# Sixteen Helical Turns Against a Lysine-Rich Surface: Mutations in a Small Superoxide Dismutase Binder

Our target today is a bacterial superoxide dismutase, a member of the enzyme family that disarms superoxide; the sequence we work with may be only one domain of it.

Target sequence: MKRISMILILLASFLYSHCQIPCGIYDDNAKVKEMLQDVATIKKALNSISELSKKKDAQSYNQLIRWVNNKEAHSQNIIATISDYFLTQRVKESQKDYVQRLKEHHKVIIDAMKTKQNSDMKYANELEKSILKLVK

The site is mostly helical. One stretch runs from I25 to K43, another from N125 to L132, and the loop residues V135 and K136 sit beside them. Greasy residues such as V32, L36, L132 and V135 are interspersed with lysines, K33, K43 and K129 among them, and E128 adds a negative charge. So a binder meets oily patches ringed mostly by positive charge.

Our binder is a minibinder of 64 residues, with three helices.

Starting design: NEARRRYKELIMDFWEASVEGDDALVERLYREFMELKRKHPEPEYQGDFEIFDVLVGRYEEARQ

Structure prediction before any mutation:
Amino acid sequence: MKRISMILILLASFLYSHCQIPCGIYDDNAKVKEMLQDVATIKKALNSISELSKKKDAQSYNQLIRWVNNKEAHSQNIIATISDYFLTQRVKESQKDYVQRLKEHHKVIIDAMKTKQNSDMKYANELEKSILKLVK
Amino acid sequence: NEARRRYKELIMDFWEASVEGDDALVERLYREFMELKRKHPEPEYQGDFEIFDVLVGRYEEARQ
């Protein structure tokens, strides 16, 4: 009797976990967290680039190039998240605030492109700010 | 929804204070967020809690 009750409770919990949270809102904030992690990596790359750019040896040059590639890859991940998730699935013409949503999401893409094109921390901060404006 | 608006404001203000290095303001905003969470702990704000936790962790790491 106790074991049967525990099994029924576990099964109910499992079913509730699949249906408890409205899928769109939870998924949106999970994607925002992913993009914030991309920004954290971009900022670490910028710090490493700044330090390595002061050195002149071949090993430091190799490490610097790897950090630049890493920064650009994470900036591109943010662009892909905006394009493939938000613009494709969440920003819809039927929404009352559709134009404002388009502007906010495009701003993230612009800011991400600037972090690919530049080594200045100010661009990573501006990107982070525009990502945070997407929080619902 | 006033609680959702307030969570969004606190998240942005906390981030700005953190970037500017205003530790006293960061501490005050942390306390404000925790008080709002005490009053409005509903599951619909779980995303806001998780975003704030990310920002707090980033601030604490940067101070190391």

Helices 1 and 3 do the touching. On helix 1, W15 lies over N125, E128, K129 and L132 and hydrogen-bonds to E128, while E16 forms a salt bridge with K129. M12 rests against L132 and K133, and R4 reaches the backbone of K136. On helix 3, I51 sits among V32, L36 and V135, V54 covers K33 and L36, E50 pairs with K33, E61 with K44, and R58 with E128.

Every structure and every verdict on binding you'll hear here is computed; nothing has been measured at the bench. Each mutant is compared with the working design, meaning the best one so far.

## I51V

Our first mutation trims one isoleucine in helix 3 to valine. For I51V, binding to the target is predicted to be lower, so the starting design stays our working design.

In the working design, I51 touches the target's V32, L36 and V135. V51 keeps only V135. Valine is the smaller side chain, and the likely reason for the drop is that it fills less of this oily pocket.

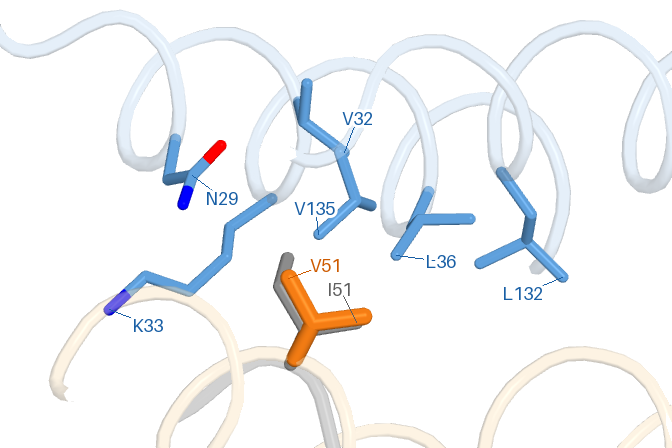
Close-up of I51V, with the old side chain in gray, the new one in orange and target residues N29, V32, K33, L36, L132 and V135 in blue. Each close-up shows one of several predicted models, with close polar atoms joined by dashes; the description keeps to bonds found in a majority of the models.

## D48V/I51P/E61A

Now three mutations together, all in helix 3. By the model's reckoning, the D48V/I51P/E61A mutant is a far weaker binder than the working design, which we keep.

V48 picks up the target's I21, and P51 still meets V32 and V135, adding N29 but losing L36. A61 gives up the salt bridge that E61 made with K44. Elsewhere, I11 gains contact with L132. Proline fits poorly inside a helix, so I51P is a reasonable suspect, but the three mutations arrive together and we can't divide the blame.

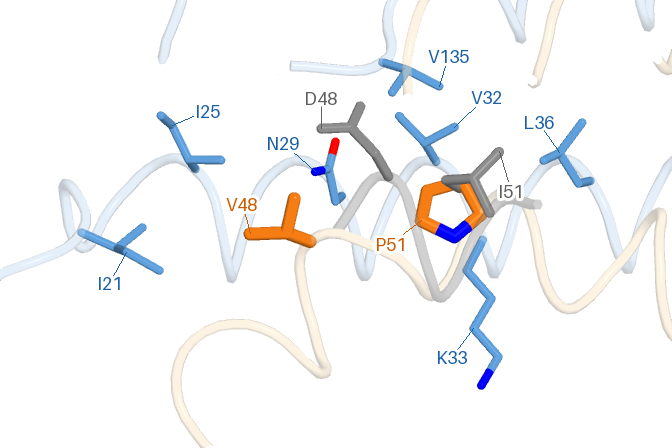
Close-up of I51P and D48V, with target residues I21, I25, N29, V32, K33, L36 and V135.

## K8P/V19E/E50Q

Here two mutations fall in helix 1 and one in helix 3. Carrying K8P/V19E/E50Q, the binder is expected to attach to the target far less firmly. The working design is unchanged.

The model moves this binder to a different place on the target. P8 now lies against Y61, E19 against K56, with a hydrogen bond to that residue's backbone, and Q50 sits among V68, Q117 and N118, with hydrogen bonds to K71, E72, S119 and the backbone of K116. Before, E50 held K33 through a salt bridge. Glutamine has no charge to offer that lysine, which may contribute, though the bundle hides each mutation's share. Notice that a long list of new contacts doesn't rescue the prediction.

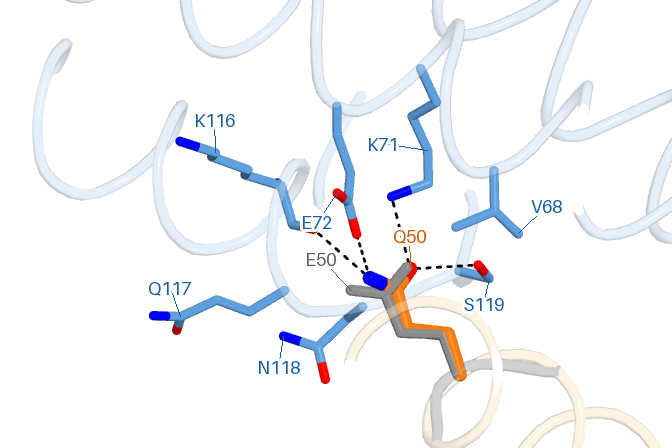
Close-up of E50Q, with the old binder laid onto the new pose and target residues V68, K71, E72, K116, Q117, N118 and S119.

## V19N

Next, V19 in helix 1 becomes asparagine, on its own. For V19N, binding to the target is predicted to be lower, and the working design stays put.

The contacts say little about why. V19 only grazes the target's N125, and N19 does the same. The one listed loss is at a distance, where R58 no longer rests against A40. That is a thin explanation, so let's leave the cause open.

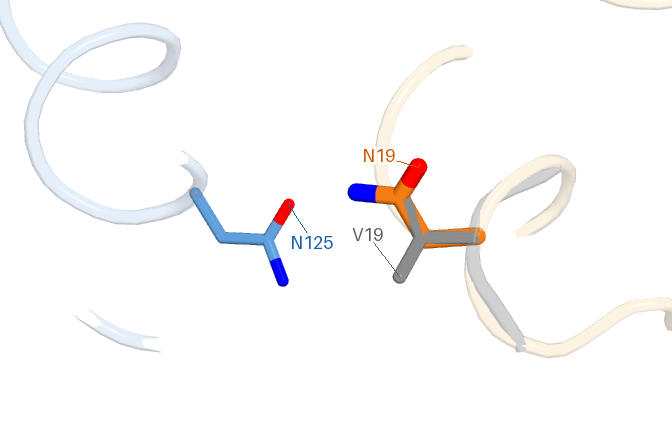
Close-up of V19N, with the old binder laid onto the new pose and target residue N125.

## W15S/E16D/E27D

This mutant changes two neighbors in helix 1 and one residue in helix 2. By the model's reckoning, the W15S/E16D/E27D mutant is a far weaker binder than the working design, so we don't carry it forward.

W15 spreads over N125, E128, K129 and L132. S15 keeps the hydrogen bond to E128 and loses all that packing. D16, with a shorter side chain than glutamate, only brushes K129 where E16 had a salt bridge. Position 27 has no steady contact either way, and R58 loses its hydrogen bond to the backbone of L36. The lost tryptophan surface probably matters, but this bundle alone can't prove it.

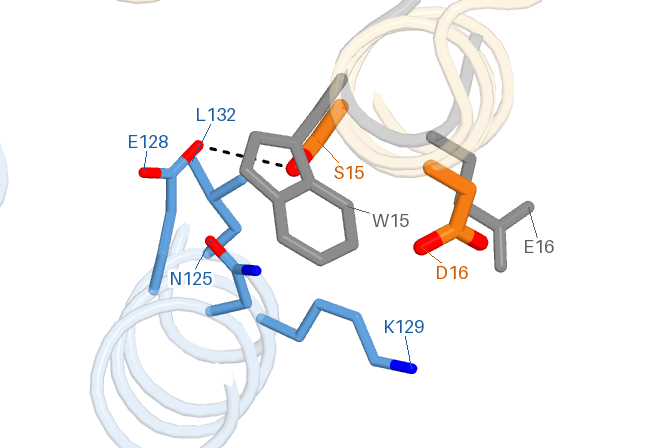
Close-up of W15S and E16D, with target residues N125, E128, K129 and L132.

## Y30Q

Now a tyrosine in helix 2 turns into glutamine. Carrying Y30Q, the binder is predicted to attach to the target with about equal firmness. With no gain to claim, the working design stays.

Neither Y30 nor Q30 has a steady contact with the target, which fits the quiet result. The only change listed is K8 coming to rest against V135.

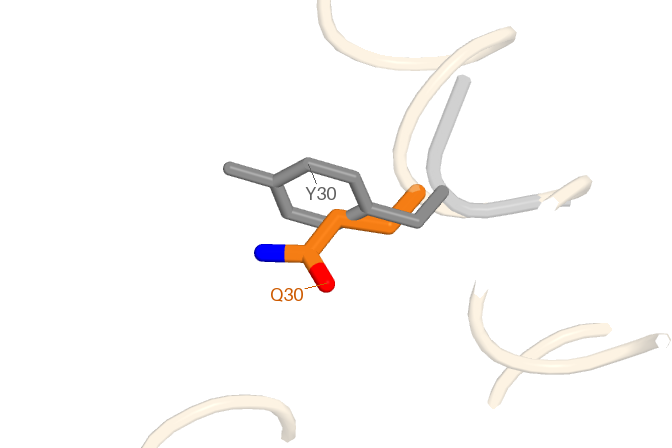
Close-up of Y30Q, where no target residue is close enough to be drawn.

## D48Y/I51F/V54Y

Three positions on helix 3 all receive aromatic side chains. For D48Y/I51F/V54Y, binding to the target is predicted to be far lower, and the working design holds its place.

On paper, some contacts look richer. Y48 lies against V135 and K136 and hydrogen-bonds to the backbone of K136, and F51 reaches N29, V32, K33, L36 and V135. But Y54 keeps L36 and loses K33, and R58 loses its hydrogen bond to the backbone of L36 and its packing on A40. One plausible reading is that three bulky rings crowd this face of the helix. Which ring costs most, we can't tell.

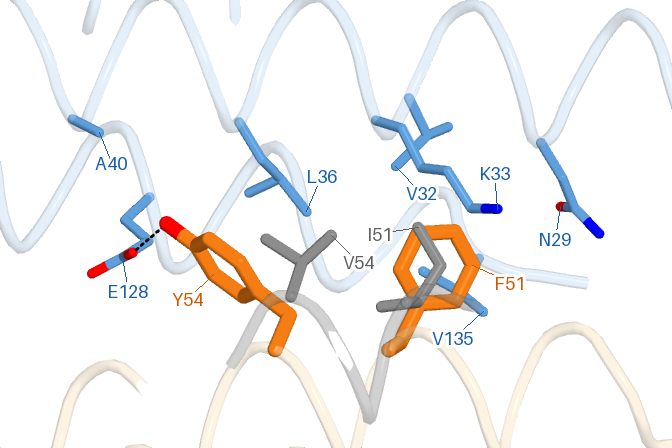
Close-up of I51F and V54Y, with target residues N29, V32, K33, L36, A40, E128 and V135.

## E16D/V19I/E50N

This mutant alters two helix 1 positions and one in helix 3. By the model's reckoning, the E16D/V19I/E50N mutant is a far weaker binder than the working design, which again remains.

This time the model can't settle on a trustworthy way for the two proteins to sit together, so there are no new contacts to interpret. What we do know is what was at stake: E16 paired with K129, and E50 with K33. Asparagine at 50 removes a negative charge facing a lysine, a possible part of the trouble.

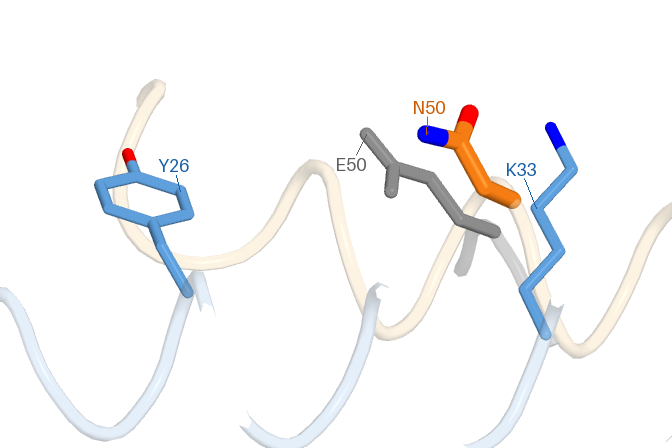
Close-up of E50N, with target residues Y26 and K33.

## M12R/V19N/Y30Q

Two mutations you've already met join a new one, M12R in helix 1. Carrying M12R/V19N/Y30Q, the binder is predicted to attach to the target more firmly. All three mutations are kept, and this mutant becomes our working design.

The contacts don't readily explain it. M12 touched L132 and K133, while R12 has no steady contact, and neither do N19 and Q30. W15 gives up N125 and E128, and R58 trades its hydrogen bond to the backbone of L36 for packing on E128. D48 gains a hydrogen bond to N29. Recall that V19N alone was predicted worse and Y30Q alone about level. M12R hasn't been tried alone, so the gain belongs to the set.

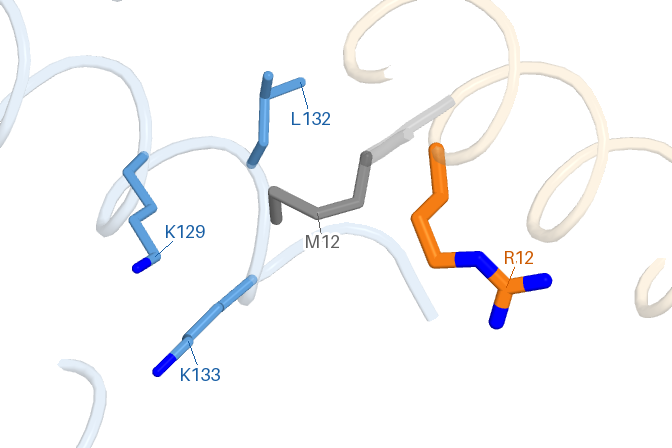
Close-up of M12R, with target residues K129, L132 and K133.

## M34E

On this new background, a methionine in helix 2 becomes glutamate. For M34E, binding to the target is predicted to be about steady, so the working design is unchanged.

M34 has no steady contact with the target, and E34 has none either. Swapping an oily side chain for a charged one seems to matter little where the target is out of reach.

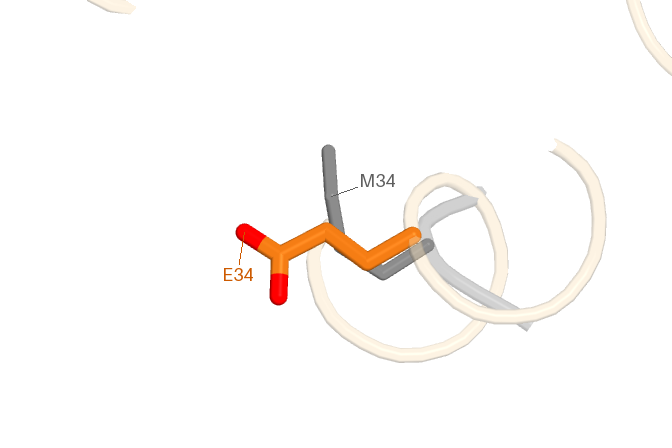
Close-up of M34E, where no target residue is close enough to be drawn.

## D48L

We return to position 48 at the start of helix 3, this time with a single mutation. By the model's reckoning, the D48L mutant is a stronger binder than the working design. We carry D48L forward, on top of the previous three.

D48 made a hydrogen bond to N29. L48 gives that up and only skims N29, V135 and K136. Yet other residues gain: R4 hydrogen-bonds to the backbone of K136, W15 packs against E128, and E50 hydrogen-bonds to Y26. Leucine's oily side chain may simply suit the neighborhood of V135 better than a charge does, though its own light contact makes that a tentative reading.

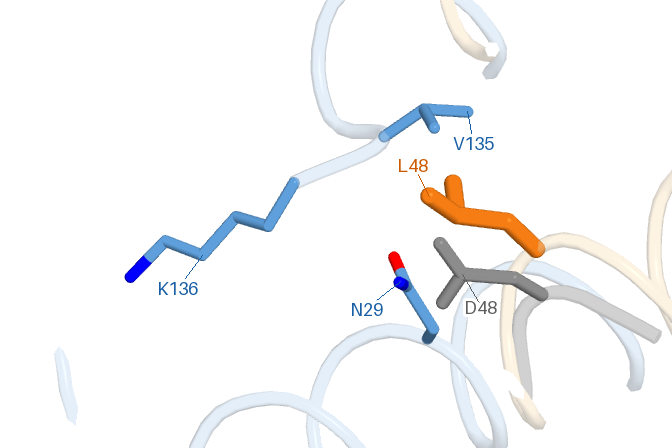
Close-up of D48L, with target residues N29, V135 and K136.

## K8R

Next, one positive residue in helix 1 replaces another. Carrying K8R, the binder is predicted to attach to the target with about equal firmness, and the working design stays.

K8 hydrogen-bonds to the backbone of V135 and rests against V135 and K136. R8 keeps only K136. The positive charge is preserved, and the lost contacts with V135 evidently carry little weight in the prediction.

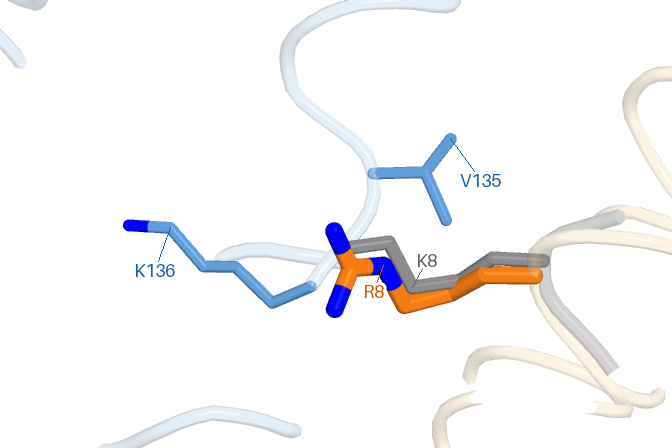
Close-up of K8R, with target residues V135 and K136.

## D23H

Here an aspartate in helix 2 becomes histidine. For D23H, binding to the target is predicted to be about steady, so nothing is carried forward.

Neither D23 nor H23 makes a steady contact with the target. As at positions 30 and 34, distance from the interface is the simplest explanation.

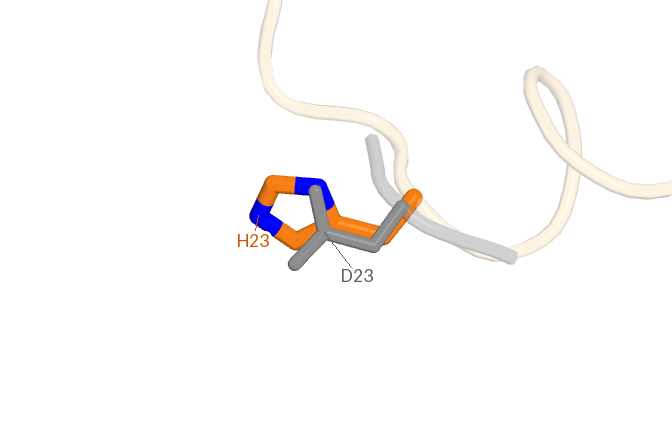
Close-up of D23H, where no target residue is close enough to be drawn.

## R4Q

Now R4, near the start of helix 1, becomes glutamine. By the model's reckoning, the R4Q mutant is about as good a binder as the working design, which we keep.

R4 lies against K136 and hydrogen-bonds to its backbone. Q4 loses the hydrogen bond but still lies against K136. That remaining contact may be enough, since the arginine's charge has no listed partner here.

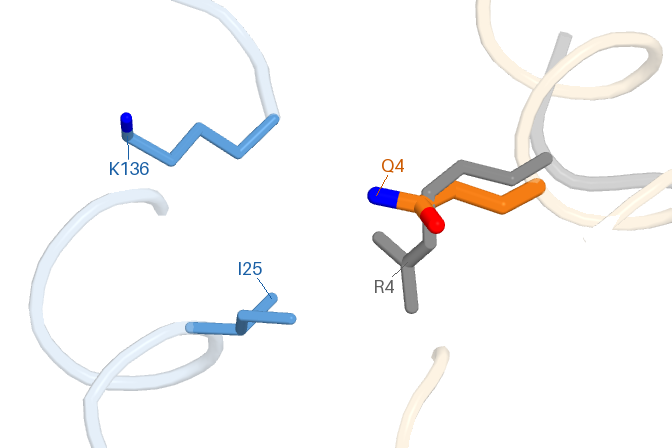
Close-up of R4Q, with target residues I25 and K136.

## W15Q

Back to the tryptophan of helix 1, now changed by itself. Carrying W15Q, the binder is predicted to attach to the target less firmly, and the working design stays.

Q15 retains the hydrogen bond to E128 and some contact with E128 and L132, but loses K129. There is even compensation nearby: N19 hydrogen-bonds to K43 and E128, and V54 gains L36. The likely shortfall is the broad aromatic surface, which glutamine can't replace. This isolated result also lends support to our suspicion about W15S.

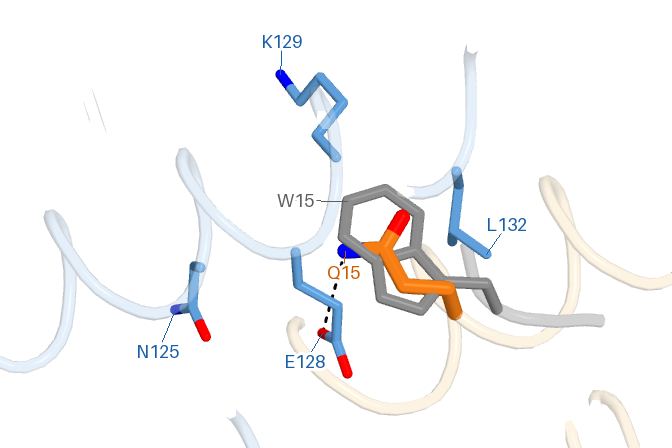
Close-up of W15Q, with target residues N125, E128, K129 and L132.

## G47L

Finally, a glycine at the start of helix 3 becomes leucine. For G47L, binding to the target is predicted to be far lower, and the working design stands.

G47 merely grazes Y26 and N29. L47 packs against N29 and A30, but Q46 loses its contact with Y26, and E50 its hydrogen bond to the same residue. The likely problem is bulk: glycine leaves room here that leucine takes up.

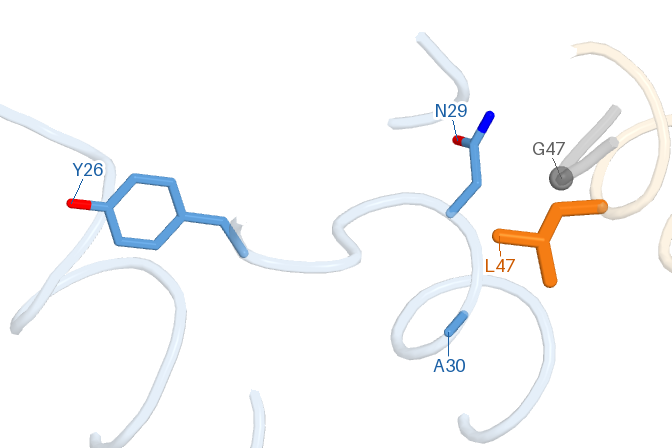
Close-up of G47L, with target residues Y26, N29 and A30.

## The Design We End With

The best design overall is the one carrying M12R, V19N, Y30Q and D48L. It is predicted to bind far more strongly than the starting design, and the model is confident about how it sits on the target.

Final design: NEARRRYKELIRDFWEASNEGDDALVERLQREFMELKRKHPEPEYQGLFEIFDVLVGRYEEARQ

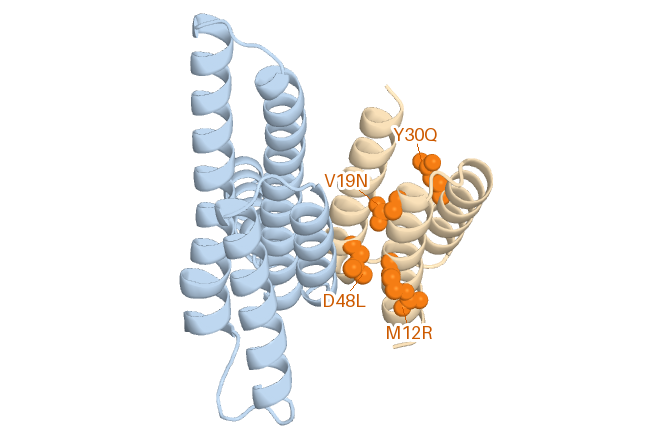
The whole final complex, with the target in pale blue, the binder in pale orange and the side chains that differ from the start as orange spheres.

## What This Target Wants from a Binder

The predictions favor a broad aromatic residue at 15, lying over E128, K129 and L132. Glutamine alone costs binding there, and serine does badly within a bundle.

At 51, they favor isoleucine, set among N29, V32, K33 and V135 in the final design. Valine alone is worse; proline and phenylalanine appear only in failing bundles, so their own effects stay uncertain. V54 covers K33, and its one replacement, tyrosine, was also bundled.

Keep a negative charge at 50, where glutamate pairs with K33 and hydrogen-bonds to Y26. Both neutral replacements sit in far weaker mutants, though never alone. R58 pairs with E128 and was never varied, so its value is inferred from contacts only.

Keep 47 small: leucine is heavily penalized. At 48, leucine beats aspartate in a clean comparison, while valine and tyrosine were seen only in company.

Positions 4 and 8 touch the K136 end of the site but tolerate the swaps tried, glutamine and arginine respectively. Positions 23, 30 and 34 lie away from the target and look free to vary. Treat 12 and 19 with care: their mutations help as part of a set, and V19N alone hurt the starting design.

Above all, don't just count contacts. Here, the predictions favor side chains that fit the oily patches and answer the lysines, without bulk where the fit is tight.